Antibody Fv variants against S100-A4

The target is protein S100-A4 from birds (Neognathae): MACPLEQALAVMVTTFHKYSGKEGDKYKLSKAELKELLNKELPIFGSKQMDEVEFKRLVNDLDHNKDSEVDFKEYACFLACITMGFNEFFKDGPTKQPRKK

The starting design is an antibody Fv: VH: EVQLVESGGGLVQPGGSLRLSCVASGLTSDFYVMSWVRQAPGKGLEWVSAISIRDGGTYYSDSVKGRFTISRDSSMNTLYLQMDSLRVEDTAVYFCARMSFFLRLRKMRITLGFAYWGQGTLVTVSS VL: QSVVTQPPSVSAAPGQKVTISCSGGSFNIGRNPVSWYQQLPGTAPKLLIYDDDARRSGIPDRFSGSKSGTSATLDITGLQTGDEADYYCGTRDKNHYTAVFGGGTKLTVL

A model of the two together, with the target as the first chain:
Amino acid sequence: MACPLEQALAVMVTTFHKYSGKEGDKYKLSKAELKELLNKELPIFGSKQMDEVEFKRLVNDLDHNKDSEVDFKEYACFLACITMGFNEFFKDGPTKQPRKK
Amino acid sequence: EVQLVESGGGLVQPGGSLRLSCVASGLTSDFYVMSWVRQAPGKGLEWVSAISIRDGGTYYSDSVKGRFTISRDSSMNTLYLQMDSLRVEDTAVYFCARMSFFLRLRKMRITLGFAYWGQGTLVTVSS
Amino acid sequence: QSVVTQPPSVSAAPGQKVTISCSGGSFNIGRNPVSWYQQLPGTAPKLLIYDDDARRSGIPDRFSGSKSGTSATLDITGLQTGDEADYYCGTRDKNHYTAVFGGGTKLTVL
């Protein structure tokens, strides 16, 4: 019965903690945990779509505080960036209905 | 490994029809765009058609609109290009290509590029 | 005739630098990302550069891209005989899923 947007937000949060709690700091994603998260939850950016050089670049871009791990704030910004990027491709897509005005 | 293998090329007379296939392997997402890009002998690349796998939207260059139809099977493994009312100027090697999404986090955007290409299949339209 | 133009050919000796230009308009190159492709003889194109200046993984850093206004360039330094190929720029035209390619530039390494 959860509203789709509330469910999406909940999944976003629980997905982070599913992968961040396995080693080291349980509130951050290690490089290995991030790779596992991408491969299983966002395969568009996983190892079949991104090699080690591209993955290293992604990690460097996400790791704003340079501690070699990705905290929740950095993860959320990453998802927001993806969402904004895909918005350009869907805003005039086949499911968009004309507005009444 | 993403691999794309085209087939269905051949010799056909003007006004005839031909159906190209592209079998894709190594795909683990439906967030991509499949395209046909052609290259006439001794000429440059020309984009022909695209289909967005996620939403099924189809797109055509003005040179083929109304004559060519891009489609895919329900398994999303095989891409088709139905070519009708063929003309001599349609003679080319036809490549299947995948437009992949690339993330530019520092620019806050996603962009497209033709990251994967098949080997091509030759279509010859001649009397 | 492509609305995005490239010189038909360029040449230079091994070890030198070449610059390949890609010229268009405000509604293609001016507002859309540019990508660059290498096509070795008898092969399919290969993506070198995307989003104007981002090098694809596995592409040596002697390949670099840039864009200013409605013009883009591909620079190749330390030229090698294996770089002899056709080079195409590509961008978007009417929407995100359509593409337009430049006419291509044949690079000869003398």
């Amino acid at each position: 019965m959860a509203c789709p947007l509330e469910q999406a937000l909940a999944v976003m949060v629980t997905t982070f903690h599913k992968y961040s709690g396995k080693e080291g700091d349980k509130y951050k994603l290690s490089k290995a945990e991030l790779k596992e998260l991408l491969n299983k939850e966002l395969p568009i950016f996983g190892s079949k779509q991104m090699d080690e050089v591209e993955f290293k670049r992604l990690v460097n871009d996400l790791d704003h505080n340079k501690d070699s791990e990705v905290d929740f704030k950095e993860y959320a910004c990453f998802l927001a960036c993806i969402t904004m990027g895909f918005n350009e491709f869907f805003k005039d897509g086949p499911t968009k209905q004309p507005r009444k005005k | 490994e993403v691999q794309l293998v085209e087939s269905g090329g051949g010799l056909v007379q003007p006004g005839g029809s031909l159906r190209l296939s592209c079998v894709a392997s190594g795909l683990t997402s439906d967030f991509y765009v499949m395209s046909w890009v052609r290259q006439a002998p001794g000429k440059g690349l020309e984009w022909v058609s695209a289909i967005s796998i996620r939403d099924g939207g189809t797109y055509y260059s003005d040179s083929v609109k109304g004559r060519f139809t891009i489609s895919r099977d329900s398994s999303m493994n095989t891409l088709y290009l139905q070519m009708d009312s063929l003309r001599v100027e349609d003679t080319a090697v036809y490549f299947c290509a995948r437009m992949s999404f690339f993330l530019r986090l520092r620019k806050m955007r996603i962009t497209l590029g033709f990251a994967y290409w098949g080997q091509g299949t030759l279509v010859t339209v001649s009397s | 005739q492509s609305v995005v133009t490239q010189p038909p050919s360029v040449s230079a000796a091994p070890g030198q630098k070449v610059t390949i230009s890609c010229s268009g308009g405000s509604f293609n190159i001016g507002r859309n990302p540019v990508s660059w492709y290498q096509q070795l003889p008898g092969t399919a194109p290969k993506l070198l550069i995307y989003d104007d200046d981002a090098r694809r993984s596995g592409i040596p850093d002697r390949f670099s891209g840039s864009k200013s206004g409605t013009s883009a360039t591909l620079d190749i330094t330390g030229l090698q005989t294996g770089d002899e190929a056709d080079y195409y720029c590509g961008t978007r035209d009417k929407n995100h899923y359509t593409a337009v390619f430049g006419g291509g530039t044949k690079l000869t390494v003398l």

Structures and outcomes alike come from computation, and no variant is tested in an assay. Binder residues carry H: or L: for the heavy or light chain, target residues carry no prefix, and numbering is sequential along each chain.

The long CDR-H3 lies across a hydrophobic face of the target. H:L103, H:L105, H:M108 and H:I110 cover helical residues including L62, F78, C81, M84 and G85, while H:F31 and H:F101 meet I44 and F86. Around the edges, H:R106 pairs with D61, H:R98 hydrogen-bonds to Q49, CDR-L2 reaches D51, E54 and R57, and CDR-L3 meets E88 and F89. This is the first working design.

Variant 1. If S to R at position H:100, L to M at H:105 and H to F at L:96 were made, binding would probably be improved. The serine has no stable contact, whereas H:R100 forms a salt bridge with E54 and a hydrogen bond to the Q49 backbone. H:M105 keeps the leucine's contacts with L62, F78 and C81, and L:F96 rests on E88 without the histidine's hydrogen bond. The arginine is a plausible source of the gain, though it is not tested alone. All three mutations enter the working design.

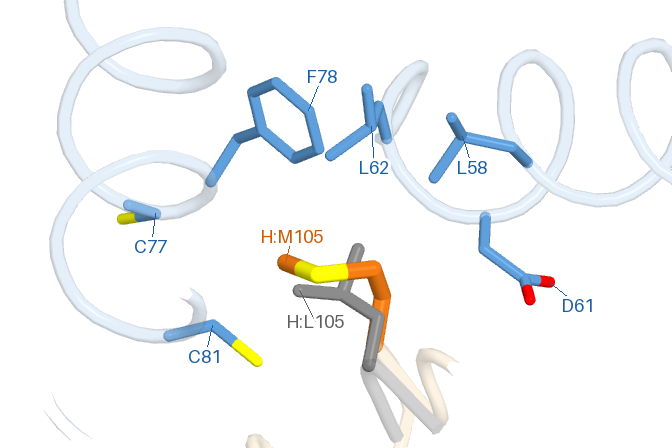
L to M at H:105 beside L62, F78 and C81, with the old side chain gray, the new one orange and target residues blue. These views use one predicted model apiece and draw its polar contacts as dashes; only those that persist from model to model count as bonds in the text.

Variant 2. The binder with R to V at position H:54, Y to A at H:59 and R to S at H:100 should bind less avidly than the working design. H:V54 keeps F90 and adds F89, but H:A59 cannot make the tyrosine's hydrogen bond to the D92 backbone, and H:S100 reaches neither Q49 nor E54. The lost polar contacts may outweigh the added packing. The mutations are dropped.

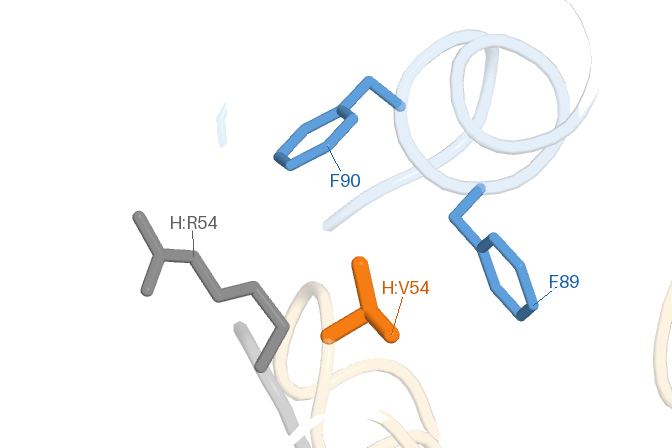
R to V at H:54, with F89 and F90.

Variant 3. Here D to Y at position H:55 and R to E at H:106 are examined. Predicted binding is essentially unaffected. H:Y55 adds F89 and F90 to the aspartate's contact with P94. H:E106 trades a salt bridge with D61 for one with R57, while sitting near the like-charged D61. This edge offers partners of both signs, which may explain why the reversal is tolerated. Neither mutation is kept.

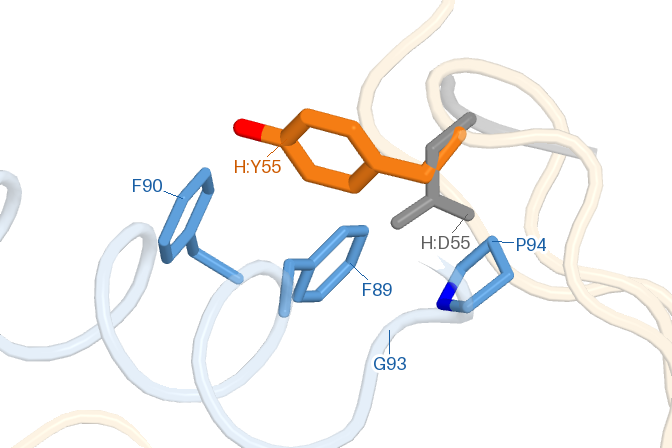
D to Y at H:55, with F89, F90, G93 and P94.

Variant 4. The pairing of F to Y at position H:31 with F to P at H:102 seems to hurt predicted binding severely. H:F31 normally nestles among I44, F86 and F89, and H:F102 only grazes E54. The variant cannot be placed reliably on the target, so its contacts are unknown. A hydroxyl may be costly in that nonpolar patch, or proline may distort CDR-H3. Both are discarded.

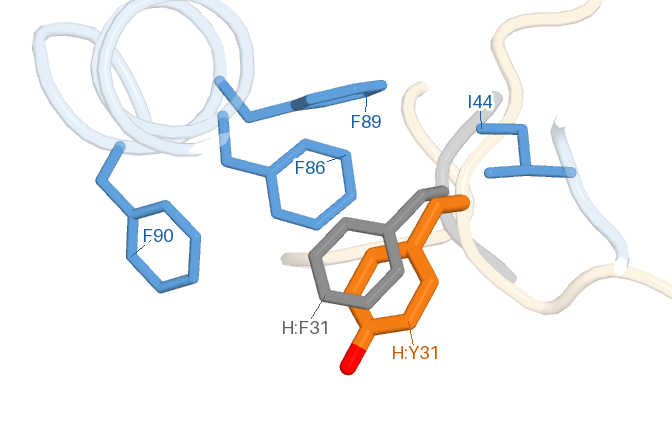
F to Y at H:31, laid onto the earlier design's pose, with I44, F86, F89 and F90.

Variant 5. Computationally, the binder carrying R to A at position H:100, Y to P at L:50 and S to T at L:57 compares unfavorably with the working design. Alanine gives up the bonds to Q49 and E54, and the framework proline loses a faint contact with R57. L:T57 touches V53 and E54 but lacks the serine's hydrogen bond to D51. As in variant 2, removing H:R100 accompanies a decline. The working design stands.

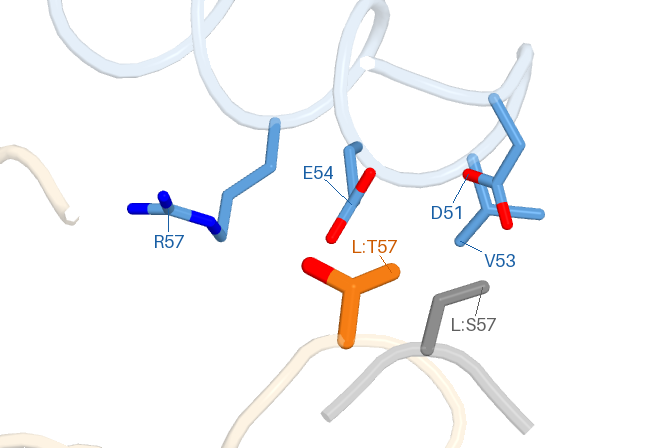
S to T at L:57, with D51, V53, E54 and R57.

Variant 6. With S to F at position H:29 and S to W at H:52, the binder likely ranks below the working design. H:S29 lies against I44, but the phenylalanine finds no lasting partner. H:W52 packs on F89, which the serine only brushes, while H:F31 loses F89. The added bulk may be displacing an existing contact. Both serines stay.

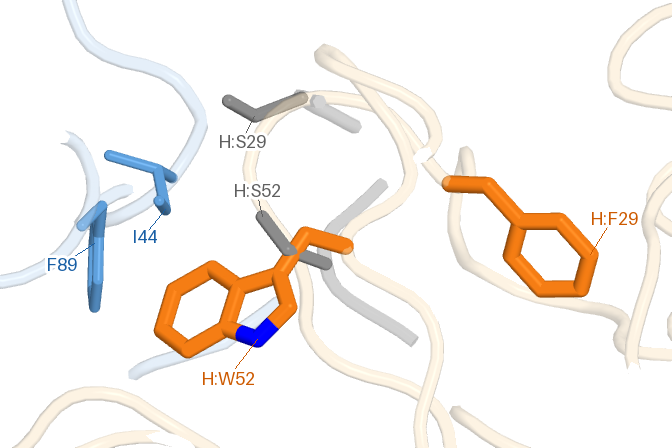
S to W at H:52 and S to F at H:29, with I44 and F89.

Variant 7. If D to G at position H:55 and F to H at L:96 were made, binding would probably be little changed. The glycine gives up P94 and the histidine gives up E88, while H:L112 picks up F89. The two lost contacts appear to be peripheral. Neither mutation is carried forward.

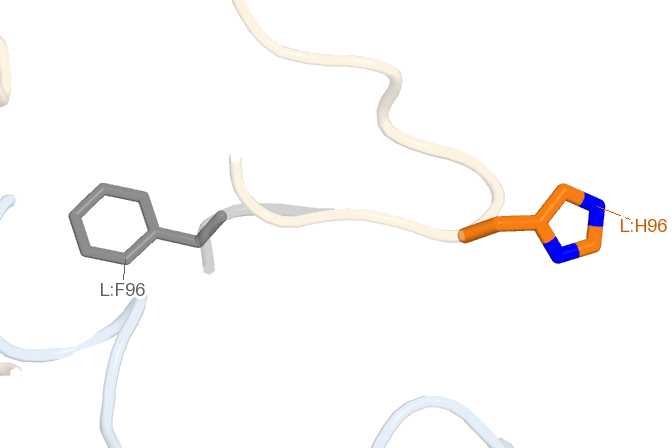
F to H at L:96, with the old binder laid onto the new pose and no target residue near enough to draw.

Variant 8. The binder with M to L at position H:105, R to S at H:106 and I to L at H:110 should bind about as avidly as the working design. H:L105 adds L58 and D61 to the methionine's contacts. H:L110 stays on G85 but exchanges C81 and I82 for F45 and F86. H:S106 loses the D61 salt bridge, which is either dispensable or offset by the new packing. The working design is unchanged.

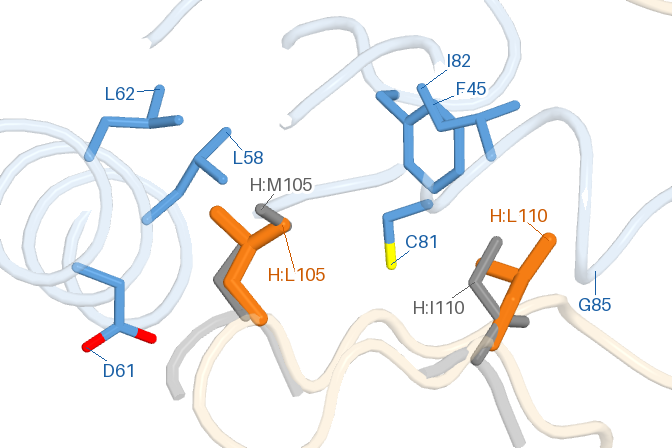
M to L at H:105 and I to L at H:110, with F45, L58, D61, L62, C81, I82 and G85.

Variant 9. Here S to M at position H:29, Y to M at H:32 and L to Y at H:103 are examined. Predicted binding is diminished. H:M29 loses I44, and H:M32 loses a marginal contact with F89. H:Y103 leaves F45 and extends to L62 and C81, while H:M105 loses F78 and C81. This suggests that the larger ring crowds its neighbor in a shared pocket. None is kept.

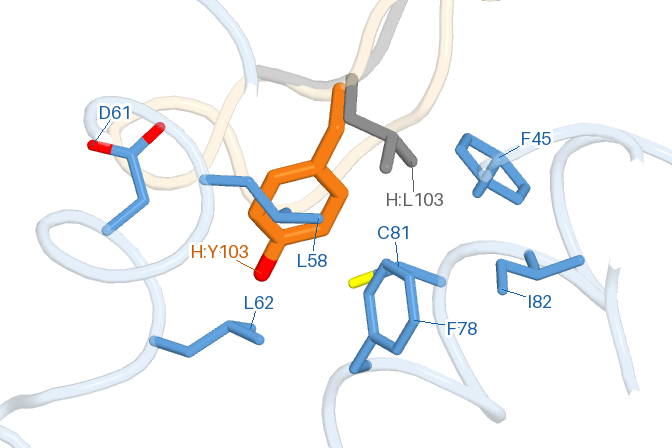
L to Y at H:103, with F45, L58, D61, L62, F78, C81 and I82.

Variant 10. The combination of R to S at position H:100, M to L at H:105 and D to G at L:93 seems to hurt predicted binding greatly. The bonds to Q49 and E54 disappear again, while H:L105 packs as it does in the neutral variant 8. Neither residue at L:93 holds a contact with the target. The missing arginine is a likely contributor, but the contacts do not explain why the drop exceeds that in variant 2. The set is dropped.

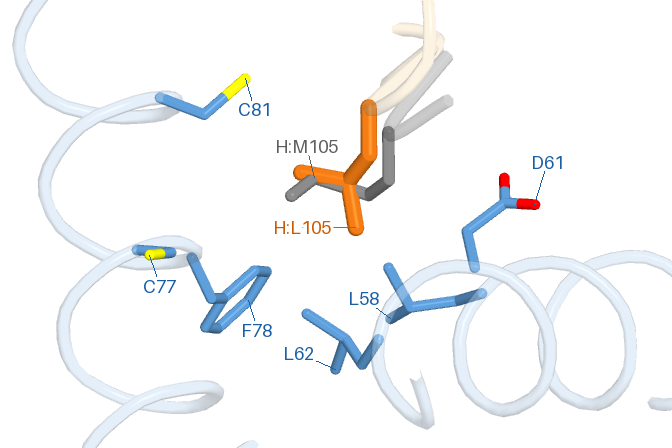
M to L at H:105, with L58, D61, L62, C77, F78 and C81.

Variant 11. Computationally, the binder carrying R to Q at position H:98 and N to K at L:95 fares worse than the working design. The shorter glutamine only skims Q49, where the arginine makes a hydrogen bond. L:K95 loses the asparagine's contact with D92 and forms no salt bridge, despite its complementary charge. H:F31 and H:F101 also lose aromatic partners, so the cost may be spread out. Neither mutation is adopted.

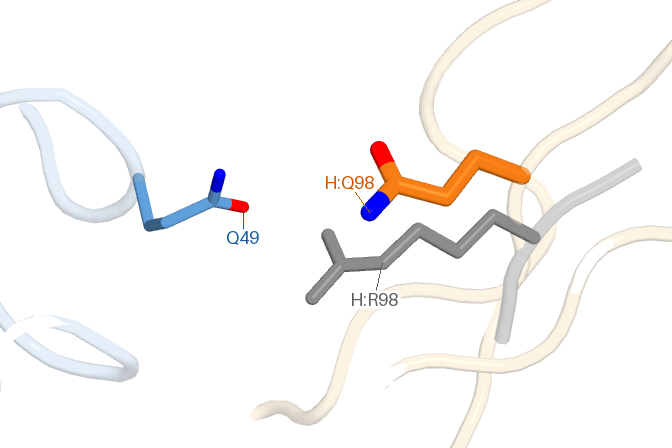
R to Q at H:98, with Q49.

Variant 12. With Y to G at position H:59 and R to P at H:109, the binder likely ranks below the working design. Glycine removes the hydrogen bond to D92, and the slight contact at H:109 moves from C81 to G85. H:F101 loses F45 and H:I110 loses C81, which could reflect proline reshaping CDR-H3. Both are discarded.

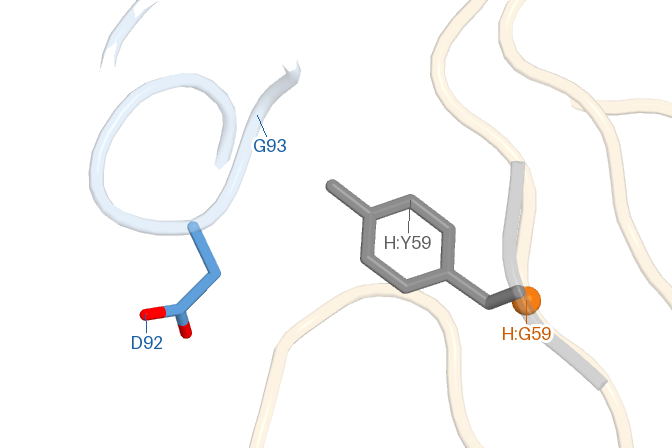
Y to G at H:59, with D92 and G93.

Variant 13. If R to Y at position H:98 and M to W at H:105 were made, binding would probably be compromised. H:Y98 still hydrogen-bonds to Q49. H:W105 keeps the methionine's partners, adds C77 and bonds to the D61 backbone. However, H:L103 loses L58, H:F101 loses F45 and H:F31 loses F89, so the large indole may gain contact at the expense of the overall fit. The working design stands.

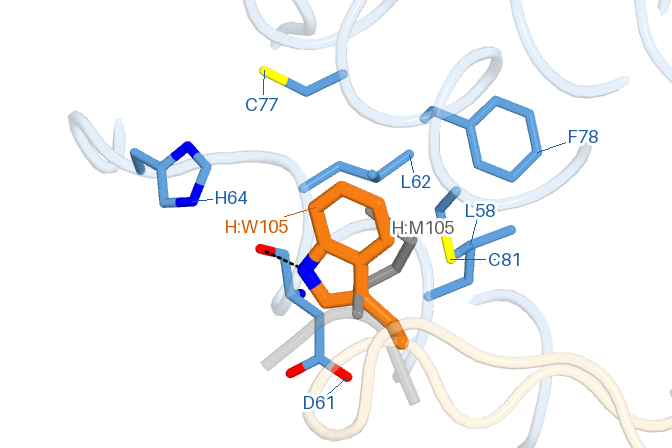
M to W at H:105, with L58, D61, L62, H64, C77, F78 and C81.

Variant 14. The binder with D to G at position H:55 and L to I at H:103 should bind more avidly than the working design. H:G55 leaves P94 and lightly touches F89 and F90. H:I103 keeps F45 and F78 and trades L58 for C81. The glycine also appears in the neutral variant 7, hinting that the branched isoleucine suits this pocket, although it is not isolated. Both mutations join the working design.

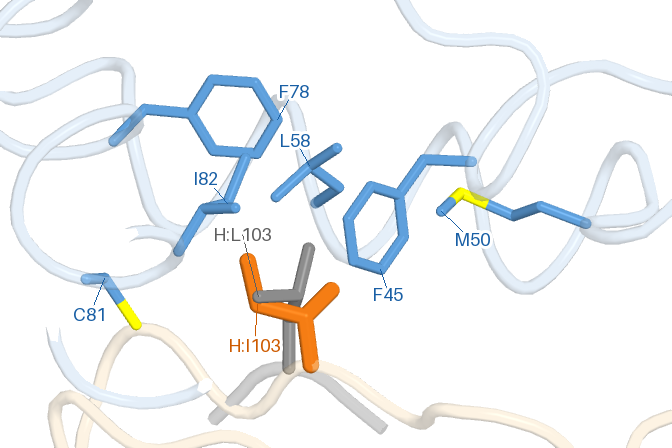
L to I at H:103, with F45, M50, L58, F78, C81 and I82.

Variant 15. Here F to R at position H:31, R to W at L:55 and F to W at L:96 are examined. Predicted binding is diminished, and the pose shifts. H:R31 abandons I44, F86, F89 and F90 for a glancing contact with P43. L:W55 gains a backbone hydrogen bond to R57, and L:W96 adds hydrogen bonds at E88 and D92. These apparently cannot make up for replacing a well-packed ring with a charge. None is kept.

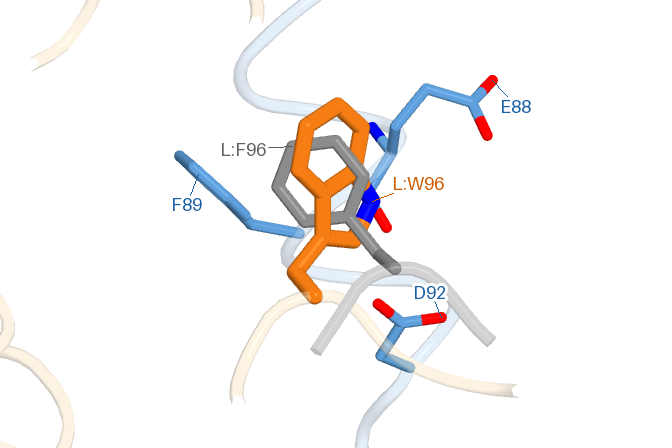
F to W at L:96, with E88, F89 and D92.

Variant 16. The pairing of R to K at position H:98 with F to P at L:27 seems not to matter for predicted binding. H:R98 now only brushes Q49, so the lysine has little to lose, and it preserves the charge. Neither residue at L:27 engages the target. The working design is unchanged.

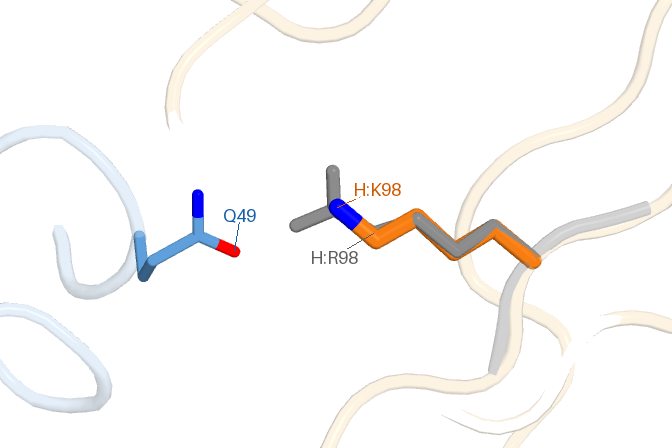
R to K at H:98, with Q49.

Variant 17. Computationally, the binder carrying I to L at position H:110 and Y to N at L:97 compares favorably with the working design. H:L110 keeps F45 and G85 and moves from I82 to F86. L:N97 gives up the tyrosine's packing and hydrogen bond at F89, while H:S52 gains F89 and H:M105 gains C77. The smaller residue may let the heavy chain settle, but the same leucine appears in the neutral variant 8, and the contacts give no clear cause. Both are carried forward.

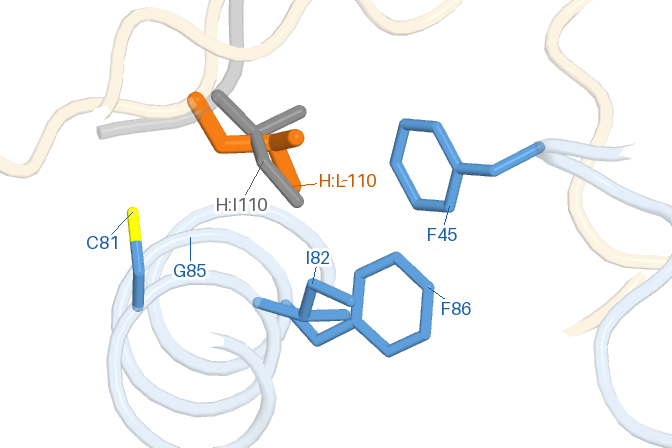
I to L at H:110, with F45, C81, I82, G85 and F86.

Variant 18. With Y to S at position H:59, L to P at H:112 and N to E at L:95, the binder likely ranks above the working design. H:S59 and L:E95 both give up hydrogen bonds to D92. H:P112 packs on F89, where the leucine has no stable contact. H:I103 regains L58, H:F101 trades F45 for F90, and H:T28 bonds to the P43 backbone. Proline may steady the loop here, and the losses in variants 2 and 12 need not have come from removing H:Y59. All three are kept.

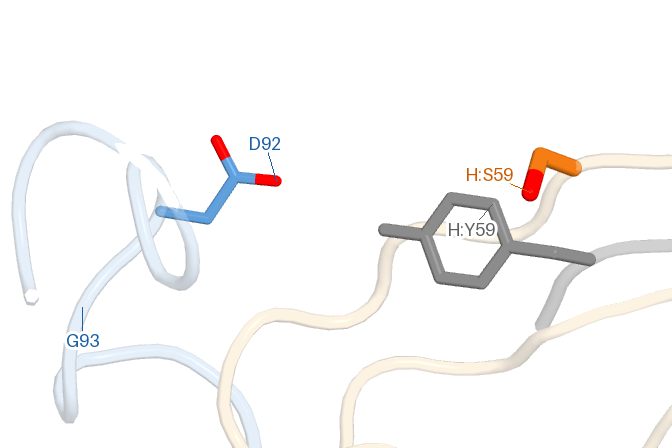
Y to S at H:59, with D92 and G93.

Variant 18 is the best design overall, predicted to bind far better than the start and with a confidently modelled interface: VH: EVQLVESGGGLVQPGGSLRLSCVASGLTSDFYVMSWVRQAPGKGLEWVSAISIRGGGTSYSDSVKGRFTISRDSSMNTLYLQMDSLRVEDTAVYFCARMRFFIRMRKMRLTPGFAYWGQGTLVTVSS VL: QSVVTQPPSVSAAPGQKVTISCSGGSFNIGRNPVSWYQQLPGTAPKLLIYDDDARRSGIPDRFSGSKSGTSATLDITGLQTGDEADYYCGTRDKEFNTAVFGGGTKLTVL

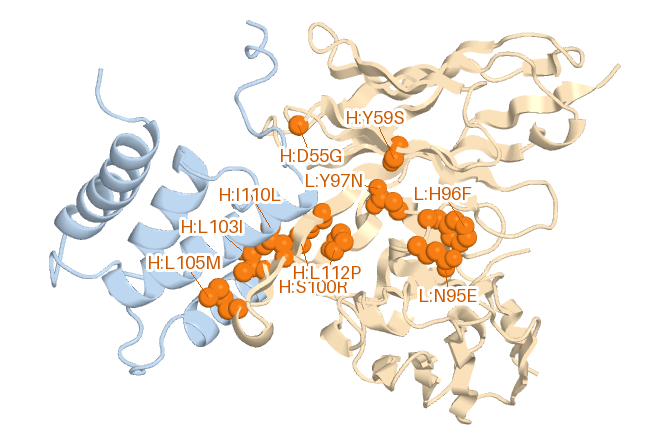
The final complex, with the target pale blue, the binder pale orange and side chains that differ from the start as orange spheres.

The predictions favor medium-sized nonpolar side chains along the target's hydrophobic face. H:I103 and H:M105 share the pocket formed by F45, L58, L62, F78 and C81, H:M108 covers C81 and M84, and H:L110 lies over F45 and G85. The aromatic patch of F86, F89 and F90 is met by phenylalanines at H:31 and H:101, with proline at H:112. At the rim, they favor arginine at H:100, bridging E54 and the Q49 backbone, since every variant that removes it ranks lower. The D61 salt bridge and the hydrogen bonds to D92 appear more expendable.

Because mutations always come in groups, the cautions are inferences. The predictions disfavor large aromatics at H:103 and H:105, polar or charged replacements at H:31, and bulk at H:29. Proline depends on its location, appearing in poorer variants at H:102, H:109 and L:50. Extra contacts by one residue tend not to help when its neighbors lose theirs.